# Mutating a minibinder against a stage 0 sporulation protein A homolog

The target is a stage 0 sporulation protein A homolog from Bacillota.

Target sequence: MRKILIADDEISLRFLISETLDDDDSEIYQAKDGQEALELVYEKKPDLLILDVMMPKLTGYEVIEKLGTDKGNMKIMLLTAKAQLSDREKAMESGADYFLTKPFSPMELLDKVDNIFQLHSKKEEEL

Starting binder sequence: RSLRELFRFFIKIALRVIDFLEEIIEAADDDDEEEVERHIEILRQYLEWLIRLIVDIEEEMRRQ

The two are predicted to dock like this:
Amino acid sequence: MRKILIADDEISLRFLISETLDDDDSEIYQAKDGQEALELVYEKKPDLLILDVMMPKLTGYEVIEKLGTDKGNMKIMLLTAKAQLSDREKAMESGADYFLTKPFSPMELLDKVDNIFQLHSKKEEEL
Amino acid sequence: RSLRELFRFFIKIALRVIDFLEEIIEAADDDDEEEVERHIEILRQYLEWLIRLIVDIEEEMRRQ
């Protein structure tokens, strides 16, 4: 069961990401801002956090900072705007594991997420 | 990714668009012009997603 939390203040994008990733082997949670994202990370313990950088209350970077070592084995994929590519070093130093640049297509999103879980699914099956 | 999987994604999103149109009707019935505009912007984003899926489908058809 793949647990995925989507944190983005843009309701249409959250829905579109959720519908693209939804399948029988996934459980999708949604957060509308950075504070809710933090709360749901602790409550649901997702395997993957898809995290927008620009959100009200807490930015994506602030969410990662507040998680610190509490992130554990959870993987974080930041959603970045094209204008923010010059800050890629900052994003990588923030503790995020993966990045996806907006705008992205449904297949780009699905391929990225599937690749992330294929790597982790192989580890889990060996245990 | 098969053409079957791409069409399934398209259908899934299209069904959600249909459900969303009922929300637009509710906003219009409430005479809330700003809410209708917000809903139409959301609808535009859903439709753009479907258009991108069509491009993905066309690319997959060329591989076959």

All structures and binding effects here are computed predictions, not experimental measurements.

1. Carrying F9Y and I13E in the binder's first helix and D56F in its second, the complex is predicted to be less stable than that of the starting sequence, which remains the parent. Two hydrophobic side chains become more polar and an acid becomes aromatic. Neither sequence docks reliably, so contacts cannot explain the difference.

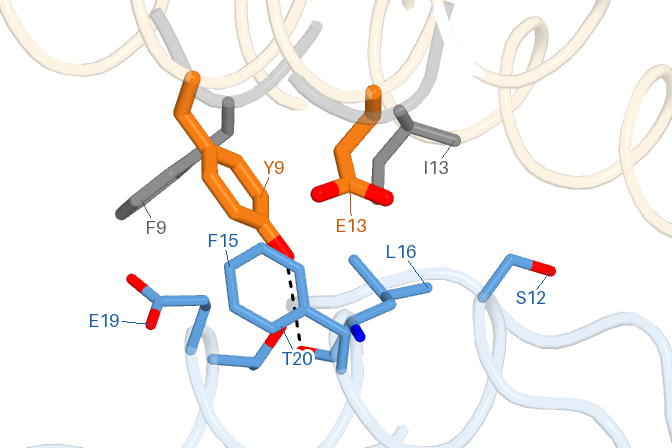
F9Y and I13E near target S12, F15, L16, E19 and T20, with the old binder laid onto the new pose, old side chains in gray, new ones in orange and target residues in blue. Each close-up shows one of several predicted models, with close polar atoms joined by dashes; the text follows the consensus of the predictions, so the two can differ.

2. With R1Y, F9Q and D56N, predicted affinity worsens. These mutations remove charges from the binder's N-terminus and second helix and put an amide in place of a first-helix ring. The binding mode is again uncertain, leaving the cause open, and the parent sequence stands.

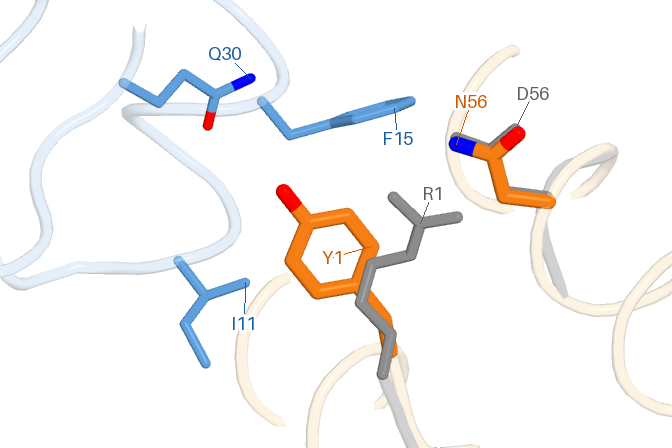
R1Y and D56N with target I11, F15 and Q30, the old binder superimposed on the new pose.

3. Judged against the parent sequence, W49K confers diminished binding in the model and is set aside. It exchanges a large aromatic group in the second helix for a flexible, positive side chain. Neither version has a dependable placement on the target from which to read contacts.

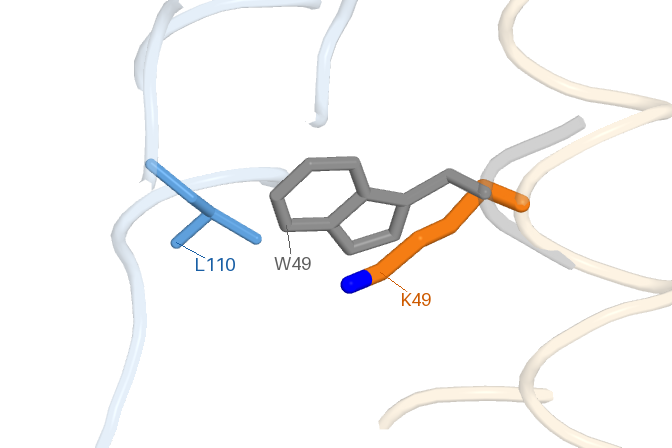
W49K with target L110, the old binder superimposed on the new pose.

4. The combination of E5R, F9L, W49K and R52I is predicted to be beneficial and becomes the parent sequence. A defined interface now appears. On the first helix, R5 hydrogen-bonds to the backbone of target T20 and rests against target L110, while L9 nestles among target L16, E19, T20 and P106. On the second, I52 meets target S105, and K49 forms a salt bridge with target E10, hydrogen-bonds to target S12 and lies along target L13 and L16. No single mutation can take the credit, and since W49K alone is unfavorable, its value seems to depend on its companions.

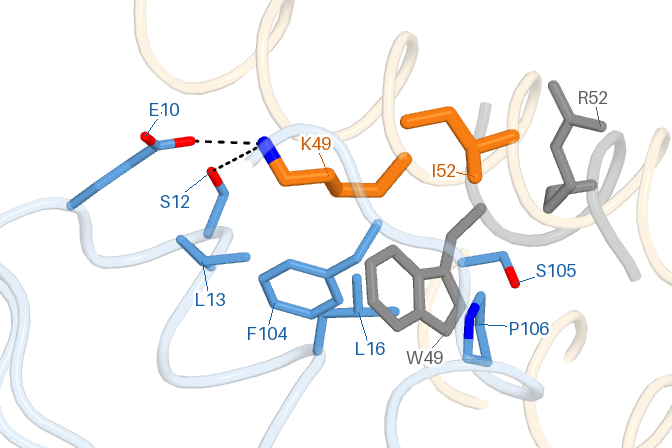
W49K and R52I among target E10, S12, L13, L16, F104, S105 and P106.

5. With K49A, the modelled complex appears less stable, so lysine stays. Alanine still touches target L16 but loses the salt bridge to E10, the hydrogen bond to S12 and the contact with L13. Binder Q45 also parts from target E10. Lysine probably suits this site because its hydrocarbon stem covers the leucines while its charged tip reaches polar partners.

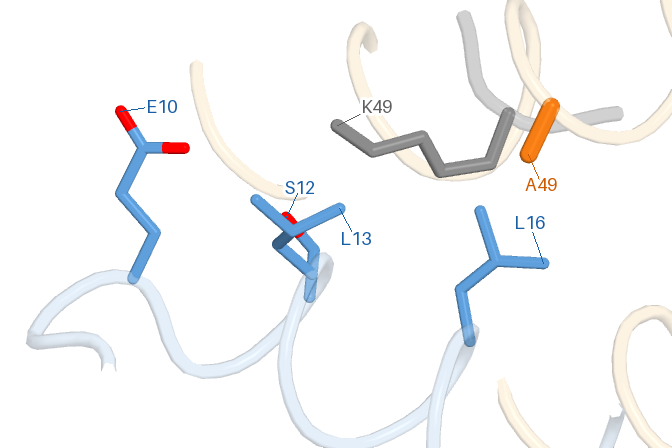
K49A beside target E10, S12, L13 and L16.

6. The next design combines L6F, K12R, R16P and K49Q. Predicted affinity worsens sharply, and none is retained. In the parent sequence, L6 contacts target M107, K12 pairs with target E19, R16 lies against target F15 and K49 pairs with target E10; the variant has no well-defined binding mode. Proline may disrupt the first helix and glutamine cannot form a salt bridge, but the effects are not separable.

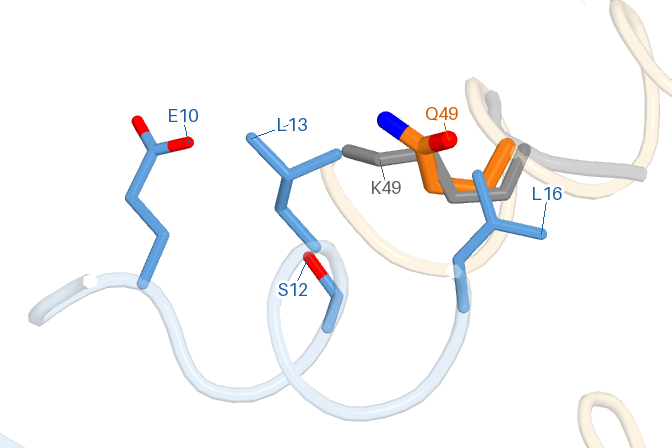
K49Q beside target E10, S12, L13 and L16.

7. Relative to the parent sequence, L9Y greatly diminishes predicted binding and is discarded. Leucine sits where L16, E19 and T20 of one target helix meet P106 of another, whereas the tyrosine variant cannot be placed with confidence. The likely reason is that this site has little room for a long, rigid ring with a polar tip.

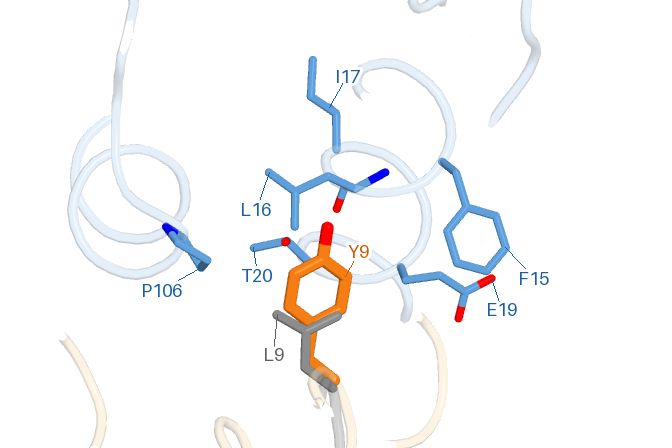
L9Y laid onto the earlier design's pose, with target F15, L16, I17, E19, T20 and P106.

8. For L53Y, the computed verdict is strongly detrimental, and the parent sequence is kept. This second-helix leucine only grazes target P106, yet tyrosine leaves the binder without a reliable docking position. A light contact evidently need not mean spare room: the ring may crowd the target or disturb the binder's own packing.

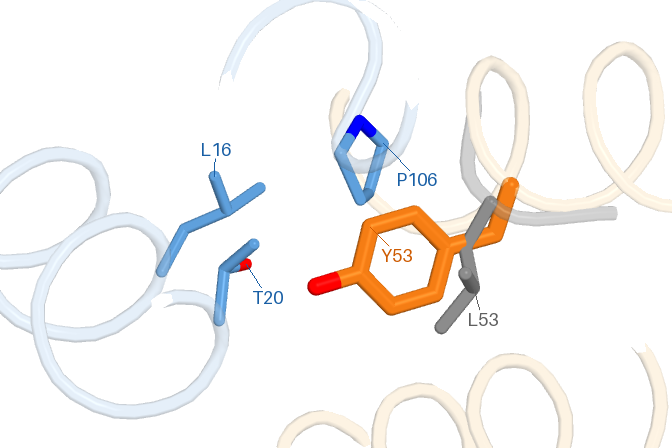
L53Y near target L16, T20 and P106.

9. Carrying Y46R, the complex is predicted to be far less stable, so tyrosine remains. Its ring extends from the second helix to target S12 and F15, and with arginine no clear interface is found. A flexible, charged side chain is presumably a poor substitute for an aromatic face beside the target's phenylalanine.

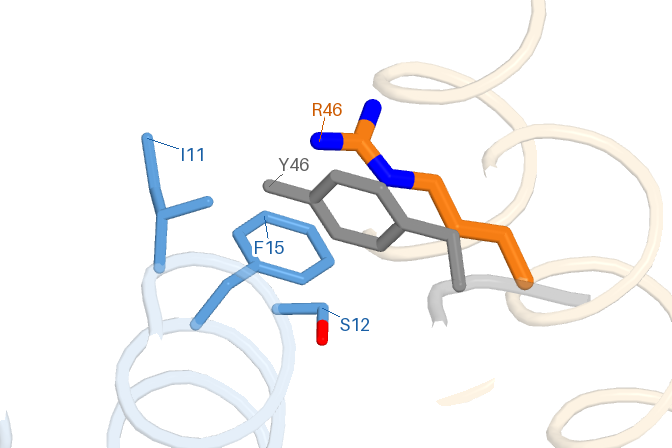
Y46R beside target I11, S12 and F15.

10. With F20T in the first helix, predicted affinity improves, and this design becomes the parent sequence. Neither the aromatic side chain nor the small polar one makes a lasting contact with the target, so the interface does not explain the gain. An indirect effect through the binder itself is possible.

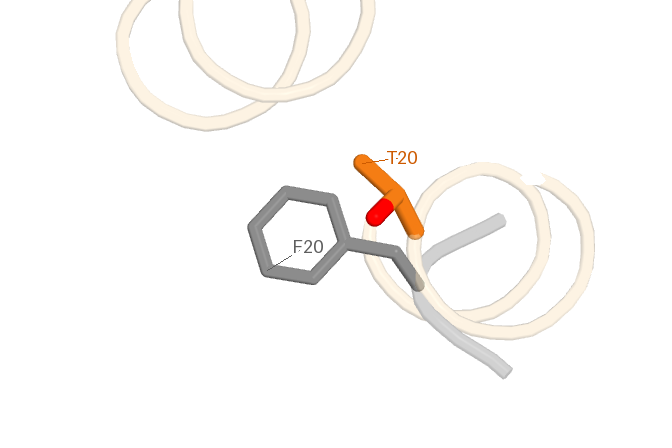
F20T, with no target residue close enough to be drawn.

11. Compared with the parent sequence, I42D confers weaker modelled binding and is dropped. Both residues at this second-helix position merely brush target I11, so the contacts say little. Aspartate may pay a price for bringing a charge near a hydrophobic side chain, and it is also a poor helix former.

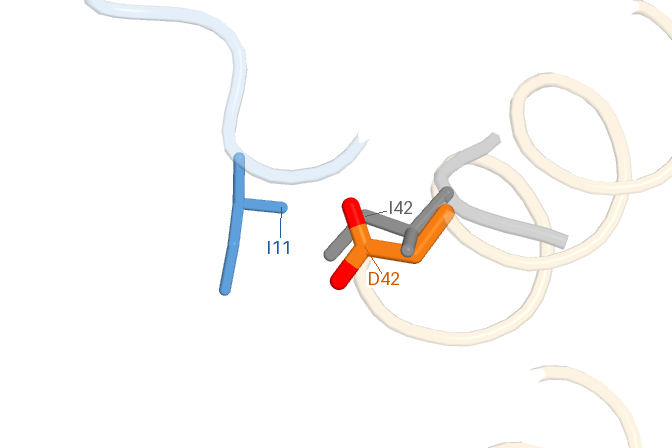
I42D beside target I11.

12. The S2M mutation is computed to be beneficial and is carried forward. Serine, at the start of the first helix, scarcely reaches target M107, whereas methionine settles against both M107 and L110 of the target. The added hydrophobic contact appears to outweigh losses elsewhere: binder R5 gives up a hydrogen bond to the backbone of target D22, and binder L9 separates from target L16.

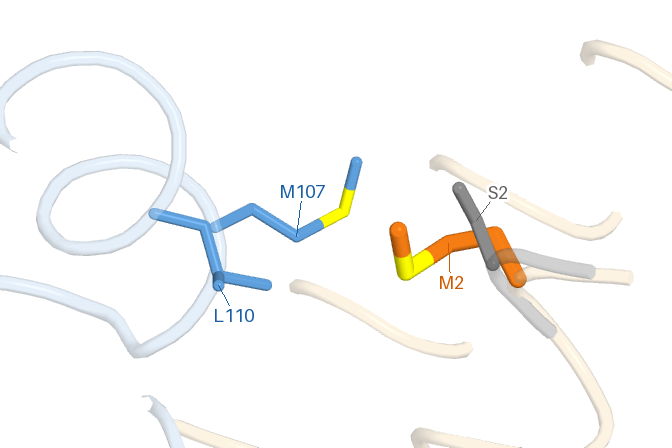
S2M beside target M107 and L110.

13. With R16A, Q45G and L53T, the modelled complex appears more stable, and all three enter the parent sequence. Binder A16 keeps arginine's contact with target F15. G45 only skims target E10 and S12, losing glutamine's packing and hydrogen bond, and T53 lightly touches target L16 and P106, where leucine lay against P106. Meanwhile binder L9 regains target L16, and binder E48 approaches the like-charged target E10. Smaller side chains may let the helices seat better, although the contacts do not clearly explain the gain or single out one mutation.

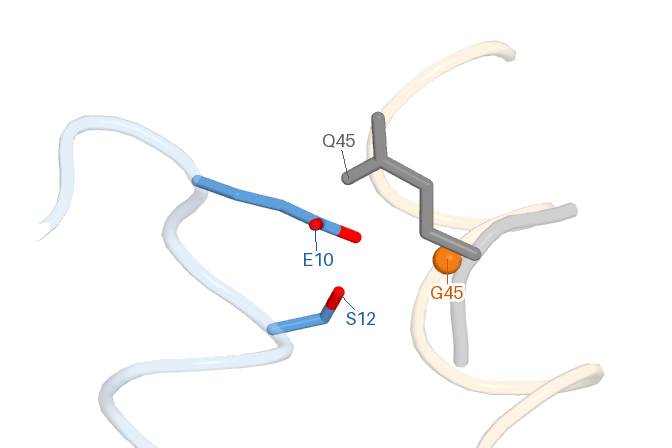
Q45G beside target E10 and S12.

14. This design introduces L9I, K49T and I52Q. Predicted affinity falls steeply, and the parent sequence stands. Binder I9 keeps target P106 but trades L16 and E19 for T20. T49 retains only target L16, losing lysine's salt bridge and hydrogen bond. Q52 still meets target S105, and binder T53 moves against target P106. The lost polar bonds are a plausible cause, as with K49A, though isoleucine's different branching may contribute.

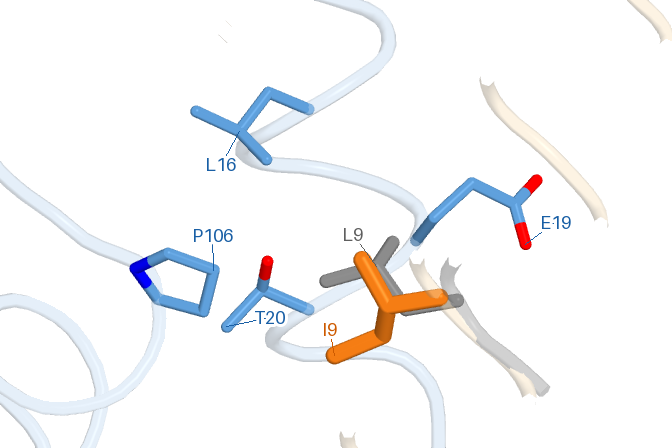
L9I among target L16, E19, T20 and P106.

15. Judged against the parent sequence, R5Y, L9F, Y46F and K49M confer much weaker predicted binding and are not kept. The variant's placement becomes uncertain. It lacks the arginine that bonds to target T20, the lysine charge that pairs with target E10 and the hydroxyl of the ring beside target S12 and F15. An aromatic residue at binder position 9 recalls L9Y, but any of the four mutations could be responsible.

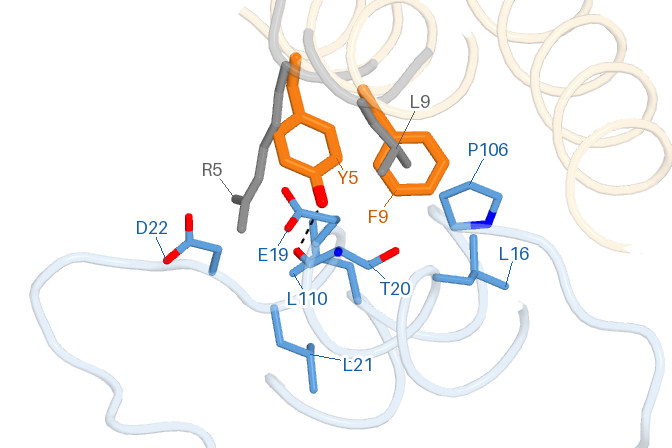
L9F and R5Y among target L16, E19, T20, L21, D22, P106 and L110.

16. For A16R, K49W, I52Y and M61A together, the computed verdict is strongly detrimental, and the parent sequence is unchanged. Binder W49 covers target S12, L13 and L16 and adds F104, but forfeits lysine's bonds to E10 and S12. Y52 keeps target S105 and adds P103, while position 16 stays on target F15 and position 61 has no steady partner. Binder L9 loses target L16, and binder E48 moves away from target E10. Broader aromatic contact apparently fails to compensate for the lost polar bonds and altered fit.

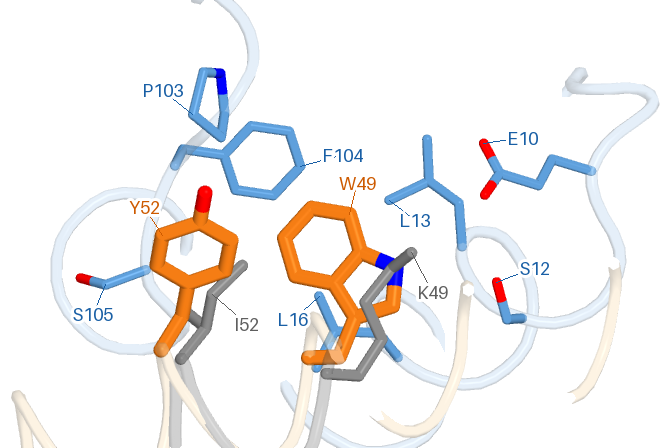
K49W and I52Y among target E10, S12, L13, L16, P103, F104 and S105.

17. Carrying H39K, the complex is predicted to be about as stable as that of the parent sequence, which is retained. Neither histidine nor lysine at this second-helix position engages the target persistently, consistent with a site where an added charge matters little.

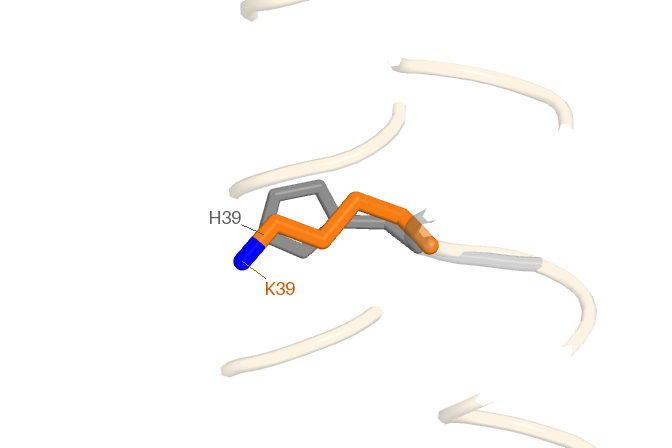
H39K, with no target residue close enough to be drawn.

The best sequence overall is that of design 13, which carries S2M, E5R, F9L, R16A, F20T, Q45G, W49K, R52I and L53T. It is predicted to bind far better than the starting sequence, through a confidently modelled interface.

Final binder sequence: RMLRRLFRLFIKIALAVIDTLEEIIEAADDDDEEEVERHIEILRGYLEKLIITIVDIEEEMRRQ

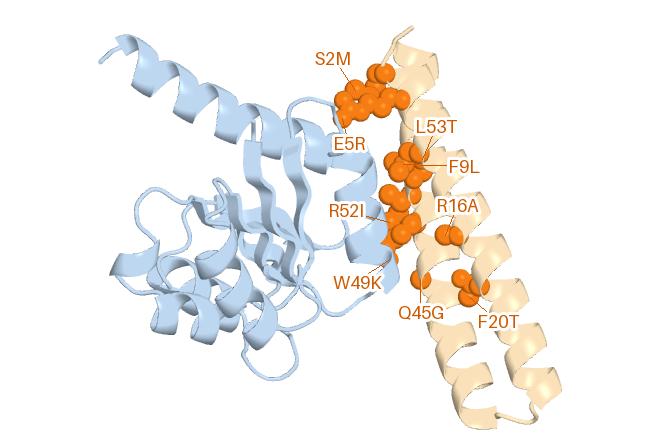
The whole final complex, with the target in pale blue, the binder in pale orange and side chains that differ from the start as orange spheres.

On the binder's first helix, the predictions favor leucine at position 9, fitted among target L16, E19 and P106, and a long hydrophobic residue such as methionine at position 2, against target M107 and L110. Binder R5 bonds to the backbone of target T20, L6 meets target M107, K12 forms a salt bridge with target E19, and I13 and A16 contact target F15, although none of these is tested alone.

On the second helix, they favor lysine at position 49, which combines bonds to target E10 and S12 with packing along target L13 and L16. They also prefer tyrosine to arginine at position 46, beside target F15, and isoleucine to aspartate at position 42, beside target I11. Binder I52 rests on target S105, and D56 hydrogen-bonds to that serine and to the backbone of target M107. Smaller residues are favored at position 20 and, as a group, at positions 16, 45 and 53.

The changes to avoid, by these predictions, are bulky rings at binder positions 9 and 53, acid at 42, a positive charge in place of the ring at 46, and loss of the lysine at 49 once this interface has formed.